Mutating a minibinder against a HEPN domain-containing protein

The target is a HEPN domain-containing protein, shown with this sequence: MKRQHFLRKLYREGKIQIVEPSLQIQEAYRKKSESYLTSAKILLENKRLEETVSMAYYSMYYMVLALLFKTGIKCENHSGAMMLLEHLYGLDNCRIVAAKKDRIDKQYYVDFAITAEEVHDSIEEAEAFCADLYDFMERLHQGDISRLREEAVRLLDGPDE

The starting minibinder is: SQEEKLRRYLRQLEAERDELEEMLEEAEENGSYTPEQVEAIEELLEMTKFQIAMVISELREMQ

Predicted starting complex, target first:
Amino acid sequence: MKRQHFLRKLYREGKIQIVEPSLQIQEAYRKKSESYLTSAKILLENKRLEETVSMAYYSMYYMVLALLFKTGIKCENHSGAMMLLEHLYGLDNCRIVAAKKDRIDKQYYVDFAITAEEVHDSIEEAEAFCADLYDFMERLHQGDISRLREEAVRLLDGPDE
Amino acid sequence: SQEEKLRRYLRQLEAERDELEEMLEEAEENGSYTPEQVEAIEELLEMTKFQIAMVISELREMQ
């Protein structure tokens, strides 16, 4: 229930919005997600390890935003998007939560050790997550989108406990 | 070569940047997108410009 309260707070603040669904914007975020994976692989080949971790995380995040826009949800908060993945779509968010933490640890701590193998694993995990999410999105039909939007109203636009 | 891969990728990013800029022009000219969609396109454009800068930086380090 604490997570549903946080989502409702974000909704009241306008950081989560119910908007017009857009396949065009969904496709743009999907392409950006794939582009970030391409960037990550190039950066890894050039031994830019911190940058690679960030790109892998953002590839996952942008694929989540693609799903949100397909169903007419706009979210400006990273944790909010991860909670929506679980609480609205019923999808496991542990992989992207872990990736977010890993990015923060590696970006902000100078003496945090980063190995090329760990970074390679980050790319593989991001690819698997994005593939799974893309498959989920492709199975959503108009009826599913309508149902999810009704559930979003119930989840976001209600009184606190 | 690695340089050739980076330059090919840079051209792909520049094409994506140009497409996103065209979408924003359409929004200004005829209101093709909602304000929320325009914000999303602006974010995508900013991220694409960030990627372009990173690839250019990588290319300069190879020289």

All structures and changes in binding described here are computational predictions, with none confirmed by measurement.

The first mutant is Q2K+A40V. Binder Q2, on helix 1, hydrogen-bonds to target E45, and A40, on helix 2, rests against target Y29 and F69. When the pair is introduced into the starting design, our incumbent, predicted binding is weakened. The mutant cannot be placed reliably on the target. Lysine ought to suit a nearby glutamate, so I suspect the branched valine crowds the aromatic rings.

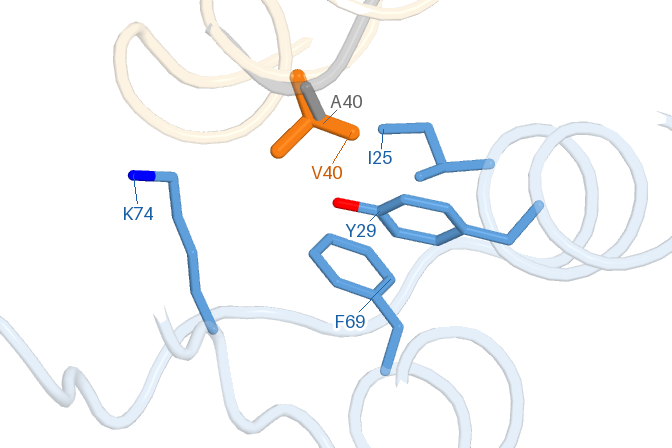
A40V is shown near target I25, Y29, F69 and K74, with the old side chain gray, the new one orange and target residues blue. In every panel, a dashed line is a polar contact in that particular model; the text follows the consensus of the predictions, so the two can differ.

Q2L+L6A changes that same glutamine along with binder L6, which lies against target I42. Introduced into the incumbent, it produces a loss in predicted binding. No dependable complex emerges. Leucine cannot hydrogen-bond to target E45 and alanine would cover less of I42, so either could loosen helix 1.

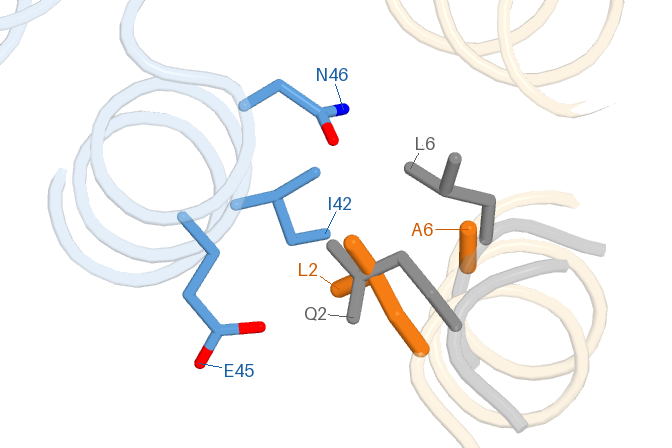
Q2L and L6A are shown with target I42, E45 and N46.

E43K+Q51F alters helix 2. Binder E43 hydrogen-bonds to target Y29, while Q51 hydrogen-bonds to target K32, S35 and S39 and leans on Y36. After these mutations, the predicted affinity is lower. The binding mode is uncertain, but phenylalanine may be too bulky for the space, and the charge reversal may carry its own cost.

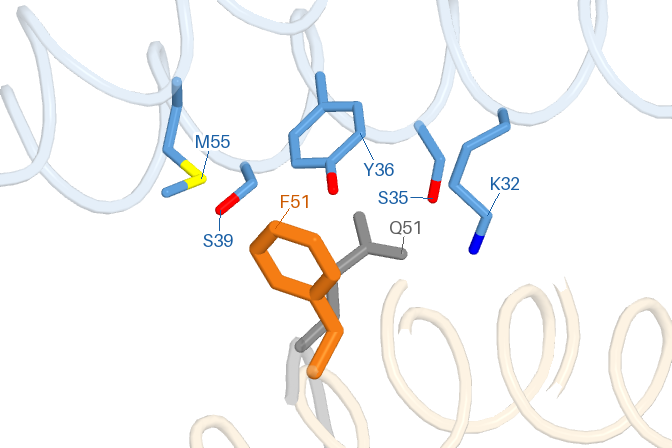
Q51F is shown with target K32, S35, Y36, S39 and M55.

In L44V+M54L, binder L44 starts against target A28, Y29 and K32, and M54 against target L43 and M55. With both replaced, modelled binding is weakened. There is no trustworthy arrangement to inspect. Both replacements stay hydrophobic but have less reach, which suggests that shape matters here as well as greasiness.

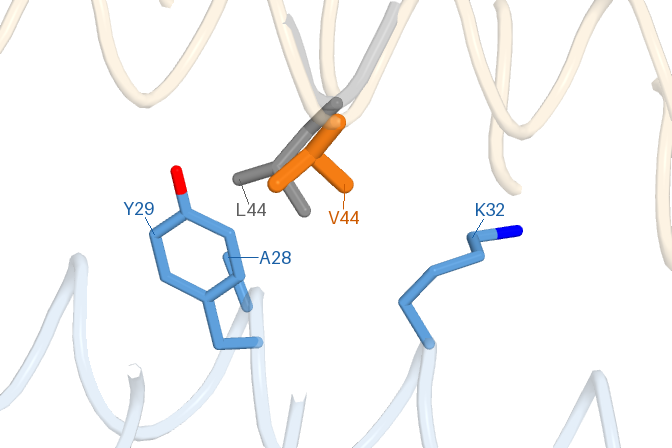
L44V is shown with target A28, Y29 and K32.

Q51L+E58L replaces two polar residues of helix 2. Binder Q51 has its hydrogen bonds to target K32, S35 and S39, and E58 hydrogen-bonds to target N46 and forms a salt bridge with R48. The pair produces a large gain in predicted binding, and this mutant becomes the incumbent.

Binder L51 now nestles against target S35, Y36 and M55, while L58 only grazes target I42, L43, N46 and R48. Binder E16 gains a hydrogen bond to target S35 and Q37 reaches target E20, although binder Q2, M47 and M54 give up contacts with target E45, Y62 and M55, respectively. My reading is that leucine fills a partly hydrophobic site without the cost of stripping water from an amide, but the two mutations' contributions cannot be separated.

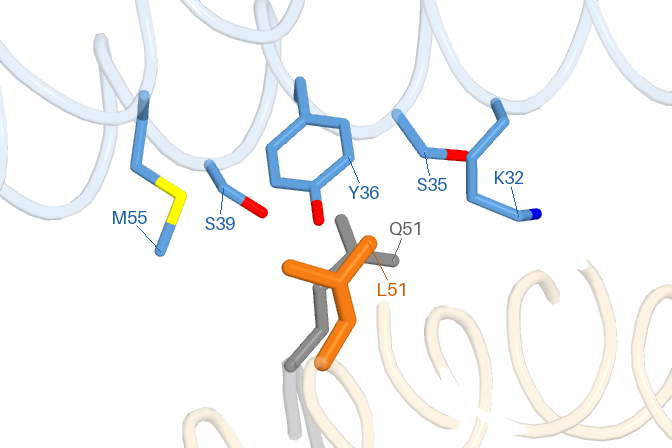
Q51L is shown with target K32, S35, Y36, S39 and M55.

Next comes Y33W+A40T. Binder Y33, in the loop between the helices, hydrogen-bonds to target Q24 and touches I25, and A40 sits against target Y29, F69 and K74. After this change, the computed affinity is lower. Tryptophan contacts target Q24 and I25 without the hydrogen bond, and threonine meets I25 and Y29 instead of F69 and K74. Binder M47 picks up contacts, but losses elsewhere include the salt bridge that binder E43 makes to target K74 in the incumbent. A branched residue at 40 may push this stretch of helix away.

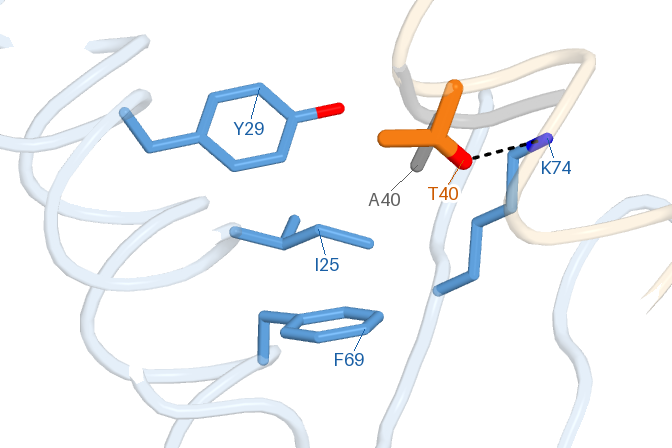
A40T is shown with target I25, Y29, F69 and K74.

K5M+E43K changes two charged residues. Binder K5 pairs with target E45, and binder E43 pairs with target K74, though it also lies near the like-charged E76. When these mutations enter the incumbent, predicted binding is greatly weakened. M5 hardly reaches target E45, and K43 finds no lasting partner. Losing both salt bridges is the likely cause, and the nearby target glutamate evidently offers the new lysine no substitute.

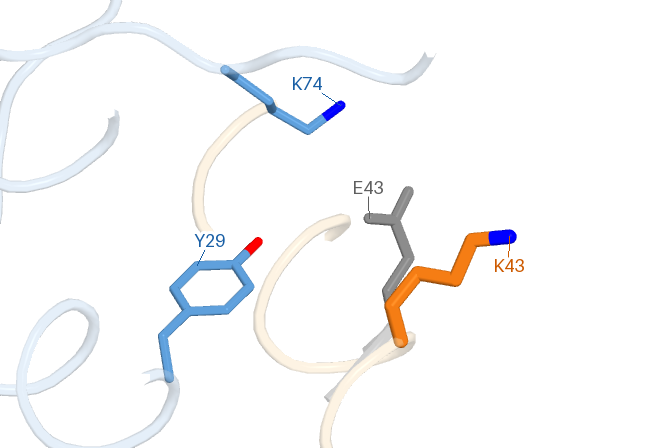
E43K is shown with target Y29 and K74.

In Q2F+L44G, the binder's Q2 only brushes target E45 and N46, whereas L44 is set among target A28, Y29, K32 and Y62. The combination produces a large loss in predicted binding. The mutant has no well-defined position on the target. Glycine is my main suspect, since it would leave a cavity and tends to destabilize a helix.

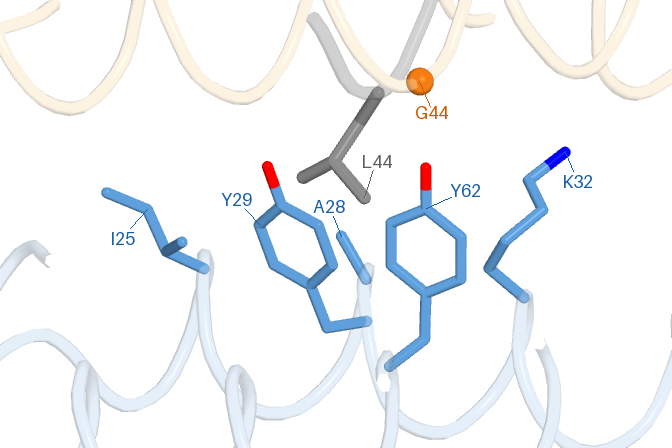
L44G is shown with target I25, A28, Y29, K32 and Y62.

E39R+E43I replaces both binder glutamates that form salt bridges with target K74, each also close to target E76. Afterward, the predicted affinity is much lower. The binder shifts, bringing R39 against target I25 and I43 against target A28 and Y29. Binder M47 and F50 gain contacts, but L6 leaves target I42 and Y9 loses its hold on target S35 and T38. The acidic pair probably helps fix the binder's register, with effects that reach helix 1.

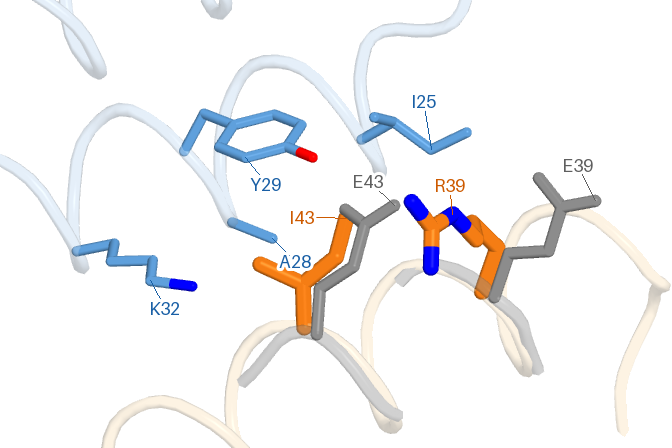
E43I and E39R are shown with target I25, A28, Y29 and K32, with the old binder laid onto the new pose.

Y9H+E22Q alters helix 1. Binder Y9 hydrogen-bonds to the backbone of target S35 and to S39, and lies across T38, S39 and I42, while binder E22 has no persistent partner. When the pair is introduced, predicted binding is improved, and both mutations are carried forward. H9 keeps the hydrogen bond to target S39 and touches S35, T38 and I42, while Q22 still makes no lasting contact. The smaller ring may fit more comfortably, or shedding a negative charge may help, but the contacts do not settle it.

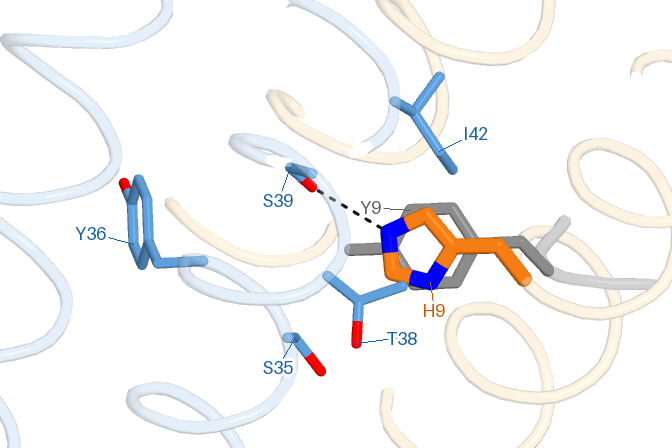
Y9H is shown with target S35, Y36, T38, S39 and I42.

E43V+L51Y changes the binder glutamate paired with target K74 and the leucine lying against target S35, Y36 and M55. Introduced into the incumbent, it produces a large loss in computed binding. No convincing complex forms in the model. Valine cannot make the salt bridge, and tyrosine, like phenylalanine earlier, may overfill position 51. Both aromatics arrived with a mutation at 43, however, so that remains conjecture.

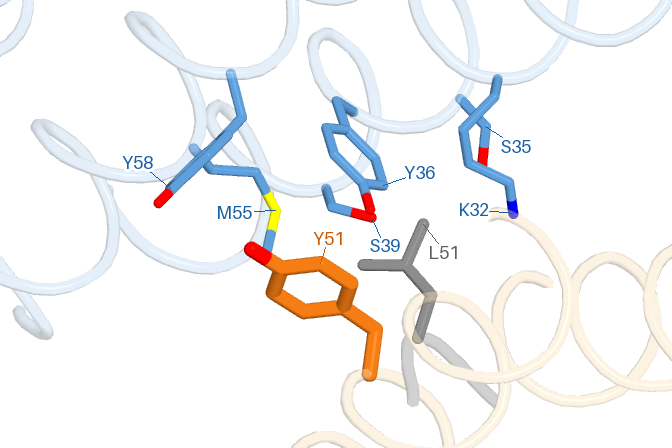
L51Y is shown with target K32, S35, Y36, S39, M55 and Y58.

In E36Q+A40V, binder E36 begins against target V19 and A40 against target K74. After these mutations, the expected affinity is much lower. Q36 still touches target V19, and V40 meets Y29 and K74. Yet binder E39 no longer lies against that lysine, E43 loses its salt bridge to it, and Q2 loses a hydrogen bond to target N46. Threonine at 40 accompanied loss of the same salt bridge, which suggests that extra bulk here disturbs the arrangement around target K74.

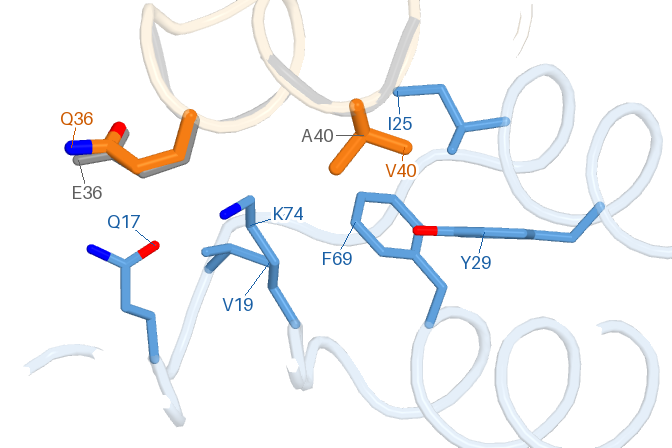
A40V and E36Q are shown with target Q17, V19, I25, Y29, F69 and K74.

E39R+L51S replaces binder E39, which lies along target K74 and pairs with its charge, and L51, which contacts target S35, Y36 and M55. With these in place, predicted binding is greatly weakened. The binder's placement becomes unreliable. Arginine would be expected to repel the lysine, and serine would leave the leucine's site underfilled and more polar.

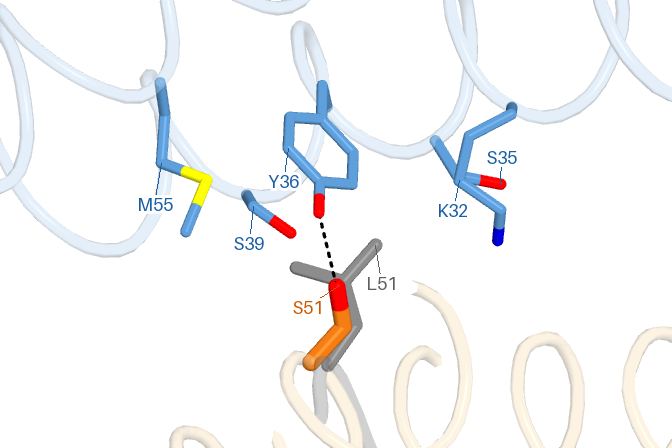
L51S is shown with target K32, S35, Y36, S39 and M55.

E16A+L44F involves both helices. Binder E16 forms a salt bridge with target K32 and a hydrogen bond with S35, and L44 sits among target A28, Y29, K32 and Y62. The pair produces a large loss in modelled binding. Again there is no credible complex to examine. Alanine can make neither polar interaction, and phenylalanine may be too large for a site where valine and glycine may have been too small.

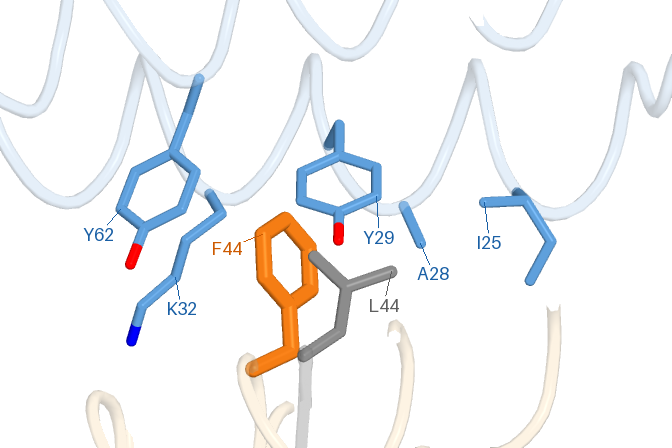
L44F is shown with target I25, A28, Y29, K32 and Y62.

In F50E+M54L, binder F50 rests on target M55, and M54 on target S39 and L43. After the substitutions, the predicted affinity is lower. E50 has no stable contact, and L54 keeps target L43 but not S39. A carboxylate is a poor partner for methionine, so lost hydrophobic contact probably matters, though leucine at 54 has now appeared in two mutants predicted to be weaker.

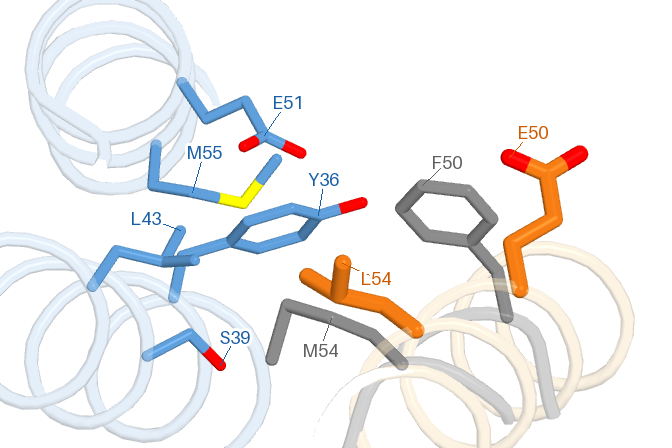
M54L and F50E are shown with target Y36, S39, L43, E51 and M55.

E19Q+M47A changes binder E19, which forms a salt bridge with target K31, and M47, which only skims target K32, Y36 and Y62. When both are introduced, predicted binding is improved, and the mutant becomes the incumbent. Q19 lightly touches target Q24, A47 settles against target K32, and binder Q2 switches its hydrogen bond from target N46 to E45. Trimming a loosely engaged methionine may let the helix seat better, and the salt bridge to target K31 appears dispensable in this combination.

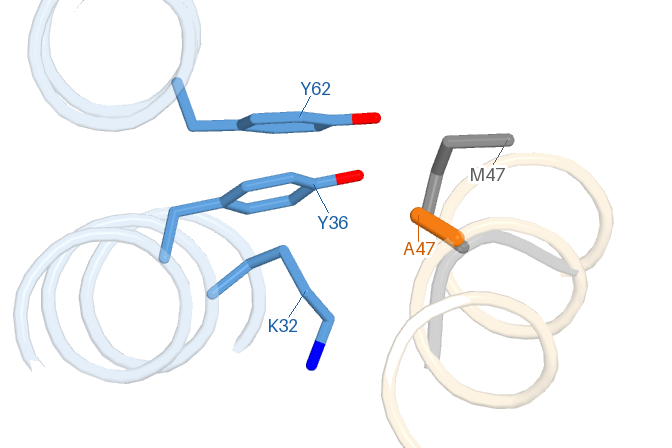
M47A is shown with target K32, Y36 and Y62.

This is the best design overall, carrying Y9H+E19Q+E22Q+M47A+Q51L+E58L. Its interface is modelled with confidence, and it is predicted to bind far better than the start: SQEEKLRRHLRQLEAERDQLEQMLEEAEENGSYTPEQVEAIEELLEATKFLIAMVISLLREMQ

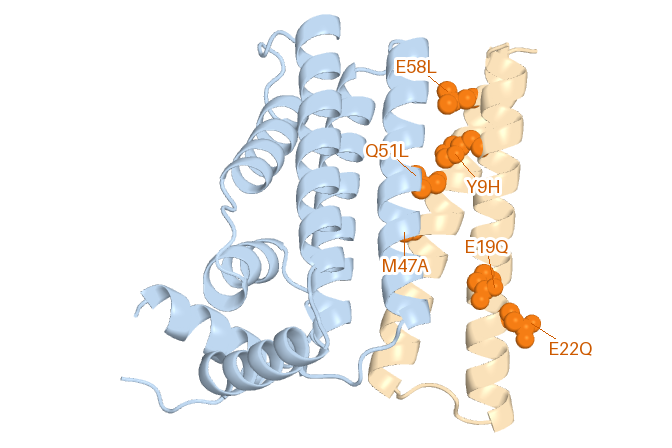
The whole final complex is shown with the target pale blue, the binder pale orange and side chains that differ from the start as orange spheres.

Because every mutation came with a partner, the preferences at individual positions are inferences. On the binder's helix 2, the predictions favor leucine at 44 against target A28, Y29, K32 and Y62, and leucine at 51 against target S35 and Y36. They favor alanine at 40 and 47, with F50 and M54 covering target M55 and L43, and they accept leucine at 58 on the margin.

Around this hydrophobic core, they favor binder glutamates at 39 and 43 for target K74, glutamate at 16 for target K32 and S35, and lysine at 5 for target E45. Binder H9 suits target S39, L6 covers target I42, and Y33 hydrogen-bonds to target Q24. The changes to avoid, by these predictions, are branched side chains at 40, aromatic or undersized ones at 44 and 51, a charge at 50, and removal or reversal of the negative charges facing target K74.